# Mutational analysis of a minibinder against a *Brevinema andersonii* phage protein

The target was a phage virion morphogenesis family protein from *Brevinema andersonii*, possibly a single domain of it.

Target sequence: MVETKIEGIEKILEKLRNTDMKQSPVLGHALASWLTRSARMRILKTKTAPDGTKWTPLSPSTLRNLEKTKASGSLLYRTGMLHRSVGYHLSLWRKGVIILEDKMNYSRYLQEGTHKMLARPYLGVSKEDHRKLTDLTLEYLKKILGED

The site comprised an exposed β-strand, its neighboring loops and largely hydrophobic faces of the surrounding helices. The 73-residue minibinder laid a short strand alongside the target's and followed it with three helices.

Starting binder sequence: HIRIHHYTLANSIRKIAEKVYMANPEKTKEMIELYKKGQELAKQAEETDDEDEKLKIHEERIDIGYAMLKLAQ

All structures and binding outcomes here were computed, and none was measured experimentally. Every mutation was made in the binder, and each design was compared with the current lead, initially the starting sequence.

## 1. Positions 35 and 55

The first design had phenylalanine in place of both Tyr35, which made no stable target contact, and Leu55, which rested against target Lys95 and Val97. Predicted affinity fell. The binder could not be placed reliably, and neither mutation could be blamed individually.

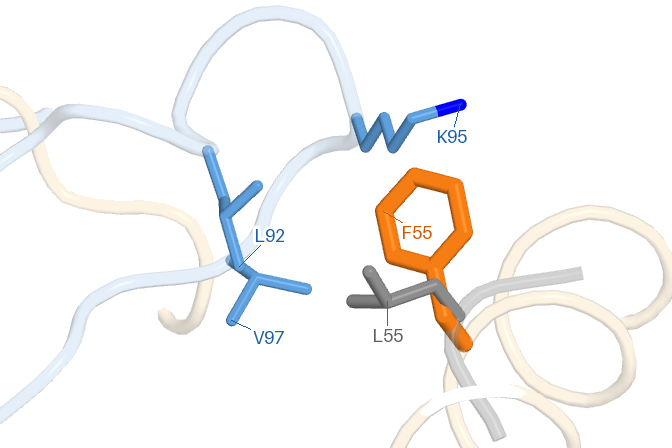
Phenylalanine in place of Leu55, overlaid on the lead's pose near Leu92, Lys95 and Val97, with the old side chain gray, the new one orange and target residues blue. Only one of the repeated predictions is pictured each time, with dashes for its possible hydrogen bonds; only those that persist from model to model count as bonds in the text.

## 2. Positions 4 and 19

Valine was introduced in place of Ile4, which grazed target Ile99, Leu100 and Glu101, and glutamate in place of Lys19, which grazed target Asp135. The calculation strongly disfavored the pair and left the binding mode uncertain. A negative charge near Asp135 may have contributed, but the shorter strand residue could also have mattered.

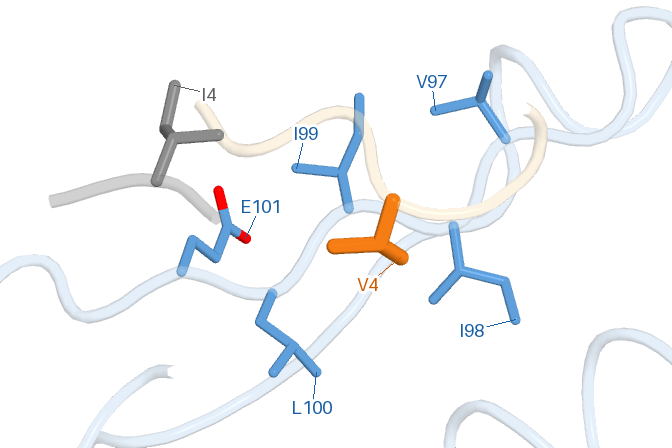
Valine in place of Ile4, overlaid on the lead's pose beside target residues Val97 to Glu101.

## 3. Position 55

Alanine stood in place of Leu55, the third-helix residue packed against target Lys95 and Val97. This was expected to hurt binding. No dependable pose emerged, but a methyl group probably could not cover the nonpolar surface that leucine had reached.

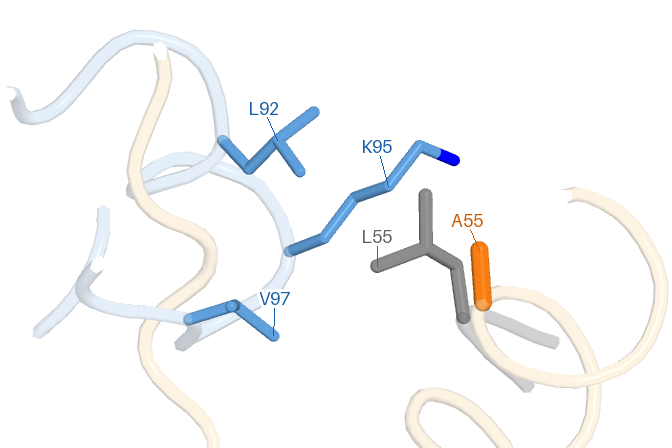
Alanine in place of Leu55, overlaid on the lead's pose near target Leu92, Lys95 and Val97.

## 4. Position 66

This design had alanine in place of Tyr66, a third-helix residue lying against target Leu16. The mutation was computed to be unfavorable. The complex was poorly defined, although removing the ring plausibly left a hydrophobic patch uncovered.

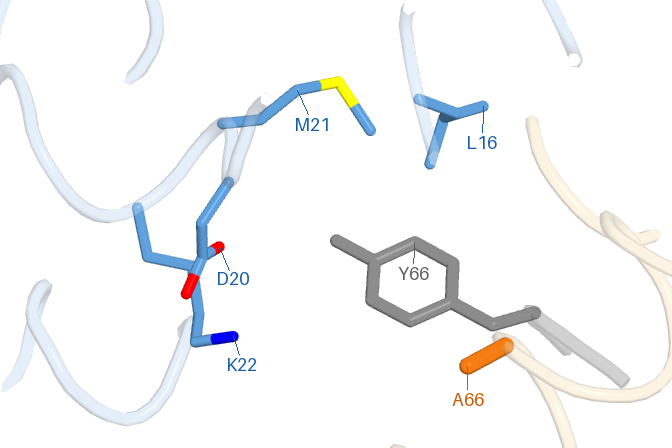
Alanine in place of Tyr66, overlaid on the lead's pose near target Leu16 and Met21.

## 5. Positions 6 and 59

Valine in place of His6 was combined with aspartate in place of Glu59. The histidine had packed against target Val97 and Ile99, and the glutamate had formed a salt bridge with target Lys95. Predicted affinity dropped. Both side chains were smaller and may have fallen short of their partners, but the pose was too uncertain to tell.

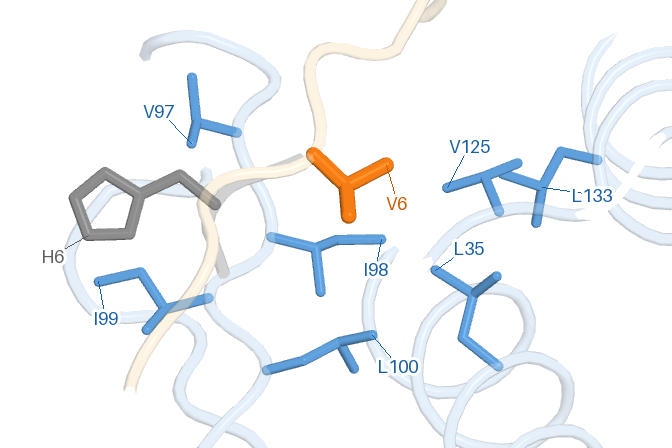
Valine in place of His6, with target Val97, Ile98, Ile99 and Leu100.

## 6. Positions 4 and 7

Valine in place of the lightly contacting Ile4 was paired with phenylalanine in place of Tyr7. The tyrosine sat among target Leu35, Ile98, Val125 and Leu133, its backbone hydrogen-bonded to Ile98. The design was disfavored by the calculation. With two strand mutations and no reliable pose, the cause remained open.

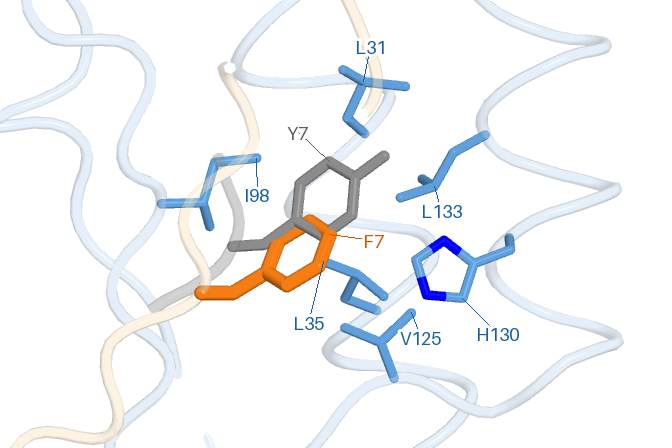
Phenylalanine in place of Tyr7, with target Leu35, Ile98, Val125 and Leu133.

## 7. Position 3

Methionine was tested in place of Arg3, which made a backbone hydrogen bond to target Asp102, packed against target Arg108 and formed a salt bridge with target Glu112. Predicted affinity fell sharply, and no convincing complex formed. Methionine offered length without charge, suggesting that this polar end of the site preferred a charged group.

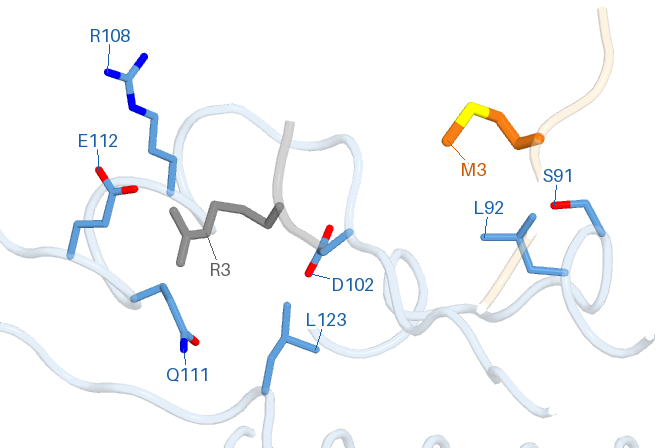
Methionine in place of Arg3, overlaid on the lead's pose near target Asp102, Arg108 and Glu112.

## 8. Positions 6 and 66

This design carried leucine in place of His6, which touched target Val97 and Ile99, and lysine in place of Tyr66, which touched target Leu16. Predicted affinity was essentially unchanged, and the lead was retained. Leu6 contacted target Leu100 and Val125 and made a backbone hydrogen bond to Ile98. Lys66 still reached Leu16, so its long aliphatic stem may have supplied packing that alanine could not.

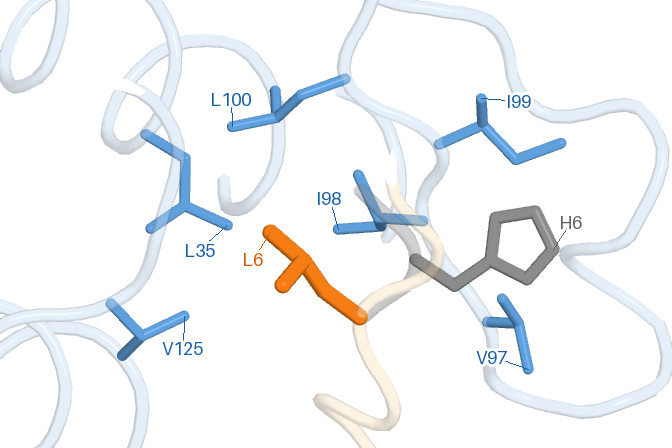
Leucine in place of His6, with target Ile98, Leu100 and Val125.

## 9. Positions 31 and 59

Glutamine was introduced in place of both Met31, which had no stable target contact, and Glu59, the salt-bridge partner of target Lys95. The calculation favored this design, which became the current lead.

Gln31 stayed off the interface, and Gln59 only brushed target Gln23, Arg94 and Lys95. Elsewhere, binder Ile16 gained contact with target Thr134, while binder Ser12 lost its hydrogen bond to target Thr137. The salt bridge was evidently dispensable, but the contacts did not explain the gain, and neither mutation could be credited alone.

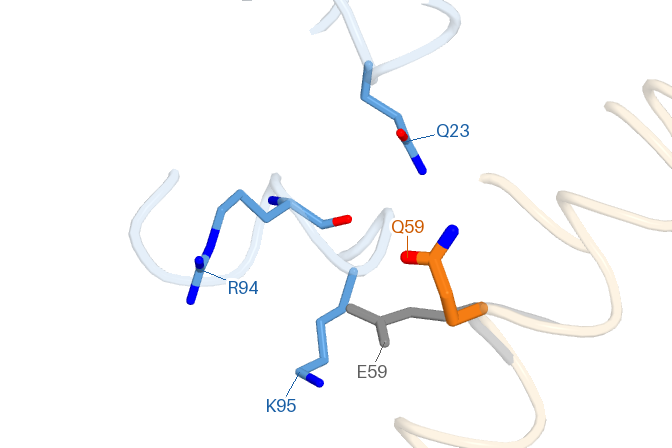
Glutamine in place of Glu59 near target Gln23, Arg94 and Lys95, with the earlier binder overlaid on this design's pose.

## 10. Position 4

Arginine stood in place of Ile4, which in the current lead only skimmed target Ile99, Leu100 and Leu123. Predicted affinity rose markedly, and this design became the lead, keeping both glutamines.

Arg4 packed against target Ile99 and Glu101 and formed a salt bridge with the latter. The backbone hydrogen bond to target Asp102 also passed from binder Ile2 to Arg3. Arginine probably suited this position because its stem could cover a hydrophobic residue while its tip reached an acidic one.

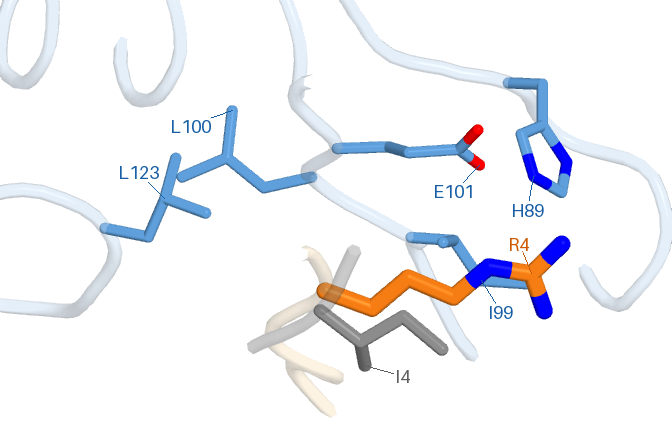
Arginine in place of Ile4, with target His89, Ile99 and Glu101.

## 11. Position 7

Serine was tested in place of Tyr7, whose ring lay among target Leu35, Ile98, Val125 and Leu133. The mutation was computed to be highly unfavorable. No trustworthy pose was obtained, but a small polar side chain would likely have left this hydrophobic pocket empty.

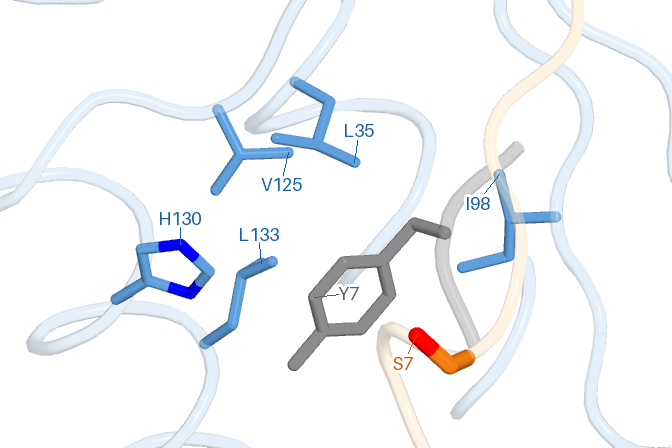
Serine in place of Tyr7, overlaid on the lead's pose near target Leu35, Ile98, Val125 and Leu133.

## 12. Position 8

This design had tyrosine in place of Thr8, a strand residue in marginal contact with target Gly96 and Val97. It was expected to hurt binding. Tyr8 packed against Val97, but binder Leu55 lost that same partner, and binder Gln73 lost target Leu145. The ring may have displaced existing packing instead of adding to it.

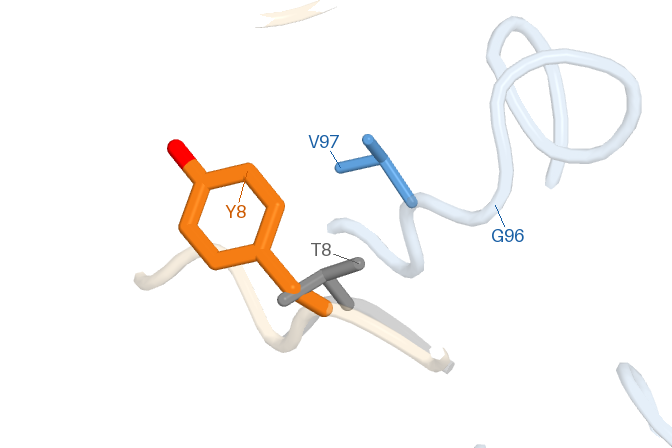
Tyrosine in place of Thr8, with target Gly96 and Val97.

## 13. Position 6

Phenylalanine was introduced in place of His6, which rested on target Val97 and Ile99. Predicted affinity fell steeply.

The binder shifted, with Phe6 contacting target Leu35, Leu100, Gly124 and Val125 and making a backbone hydrogen bond to Ile98. Binder Arg3 lost its hydrogen bond to target Asp102. Several of the new partners had belonged to binder Tyr7, suggesting that the strand had slipped in register. Leucine had made a similar move in design 8 without a net penalty, so the bulkier ring or the different background may have mattered.

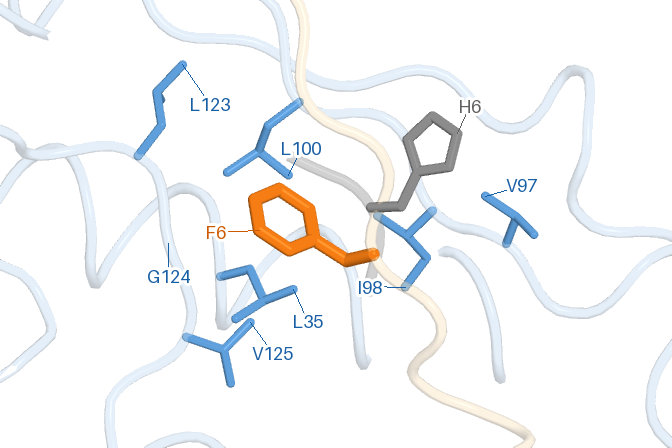
Phenylalanine in place of His6, with target Leu35, Ile98, Leu100, Gly124 and Val125.

## 14. Position 34

Alanine stood in place of Leu34, which packed from the second helix against target Ile9 and Ile12. The calculation was about neutral, and the lead was kept. Ala34 made no lasting target contact, and the binder's contacts from Tyr66 to target Leu141 and from Gln73 to target Leu145 also disappeared. These interactions appeared to contribute little.

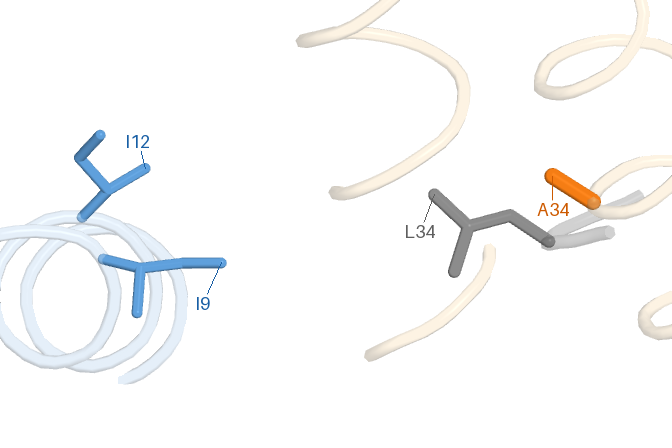
Alanine in place of Leu34, with target Ile9 and Ile12.

## 15. Positions 7 and 58

Phenylalanine in place of Tyr7, the occupant of the hydrophobic pocket, was combined with aspartate in place of His58, which had no stable target contact. The pair was strongly disfavored by the calculation.

Phe7 kept all four pocket partners and the backbone hydrogen bond, while Asp58 stayed off the interface. Only the contact between binder Gln73 and target Leu145 was lost, which hardly explained the result. The missing hydroxyl could have mattered, as could aspartate's poor helix propensity.

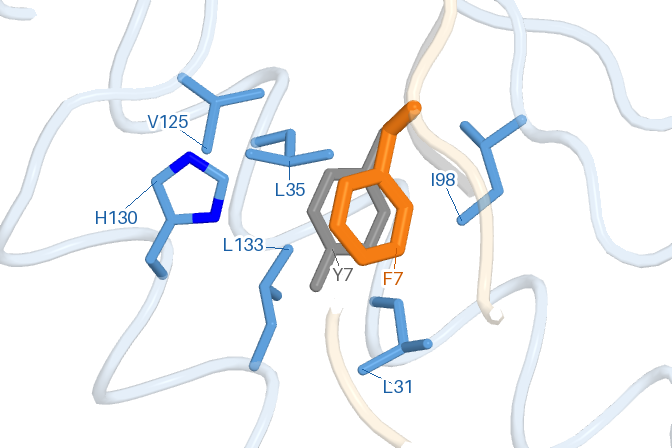
Phenylalanine in place of Tyr7, with target Leu35, Ile98, Val125, His130 and Leu133.

## 16. Positions 7 and 8

Phenylalanine in place of the pocket residue Tyr7 was next paired with arginine in place of Thr8, which lightly touched target Gly96 and Val97. Predicted affinity dropped substantially, and the binder's placement was uncertain. Every design containing Phe7 had been disfavored, hinting at a role for the hydroxyl, but each had carried a second mutation.

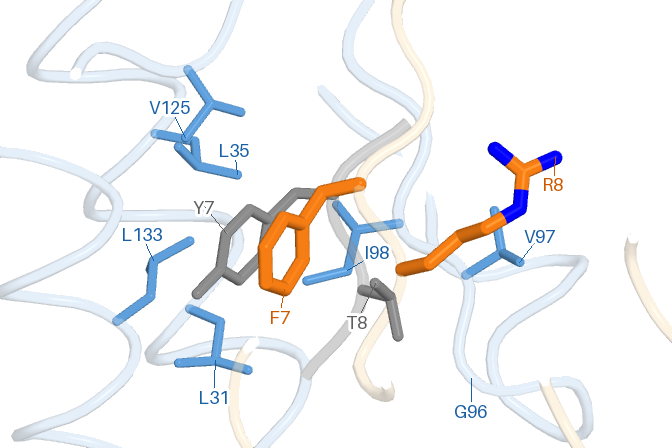
Phenylalanine in place of Tyr7 and arginine in place of Thr8, with target Leu35, Gly96, Val97, Ile98 and Val125.

## 17. Position 59

Aspartate was tested in place of Gln59, which grazed target Arg94 and Lys95. The mutation was computed to be very unfavorable.

Asp59 formed salt bridges with target Lys22 and Lys95, yet binder Leu55 lost target Val97 and binder Gln73 lost target Leu145. Exposed salt bridges often add little, and the short acidic side chain may have strained the third helix or drawn it out of position.

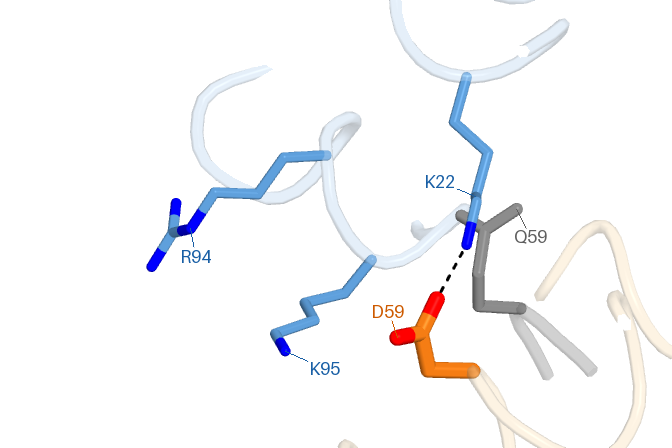
Aspartate in place of Gln59, with target Lys22, Arg94 and Lys95.

## 18. Position 62

This design had valine in place of Ile62, which lightly contacted target Gln23, Lys95 and Gly96. Predicted affinity fell.

Val62 brushed only Gln23. Binder Val20 and Leu69 gained contact with target Leu13, but binder Leu55, Tyr66 and Gln73 lost target Lys95, Leu141 and Leu145, respectively. The smaller side chain may have let the third helix settle differently.

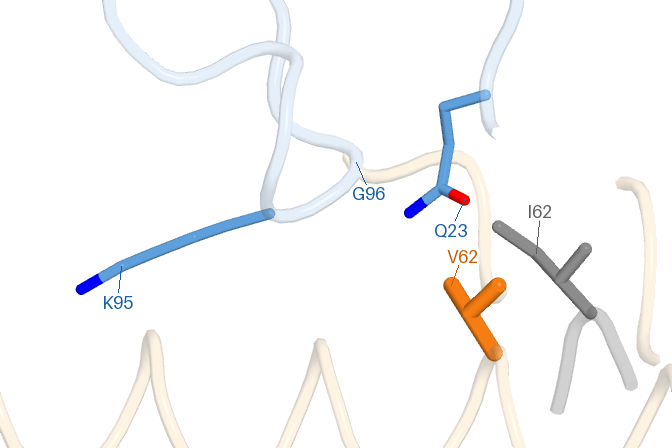
Valine in place of Ile62, with target Gln23, Lys95 and Gly96.

## What the predictions favor

Design 10 was the best overall, with arginine in place of Ile4 and glutamine in place of Met31 and Glu59. Its interface was modelled with confidence, and its predicted affinity was far above that of the starting binder.

Final binder sequence: HIRRHHYTLANSIRKIAEKVYMANPEKTKEQIELYKKGQELAKQAEETDDEDEKLKIHQERIDIGYAMLKLAQ

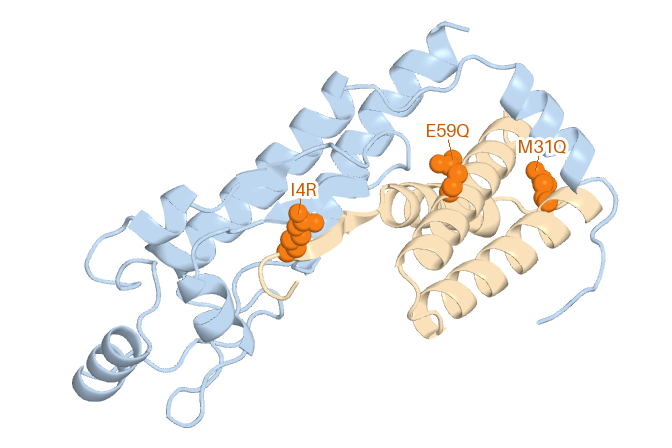
The final complex, with the target pale blue, the binder pale orange and the side chains that differ from the start as orange spheres.

The predictions favored a binder anchored by strand pairing, with backbone hydrogen bonds from Arg3, His5, Tyr7 and Leu9 to target Asp102, Leu100, Ile98 and Gly96, respectively. Position 4 did best with a long, positive side chain spanning target Ile99 and Glu101. Position 7 favored tyrosine in the pocket formed by target Leu35, Ile98, Val125 and Leu133. Arginine was preferred to methionine at position 3, although its salt bridge to target Glu112 was absent from the final model.

On the helices, the calculations favored leucine at position 55 against target Lys95 and Val97, isoleucine at 62, and a side chain larger than alanine at 66. Neutral glutamine served at 59, and the packing of Leu34 appeared optional.

The predictions argued against serine at position 7, phenylalanine at 6, tyrosine at 8 and aspartate at 59. The last three all made new contacts yet lowered predicted affinity, suggesting that added interactions were useful only when the strand and helices stayed in place.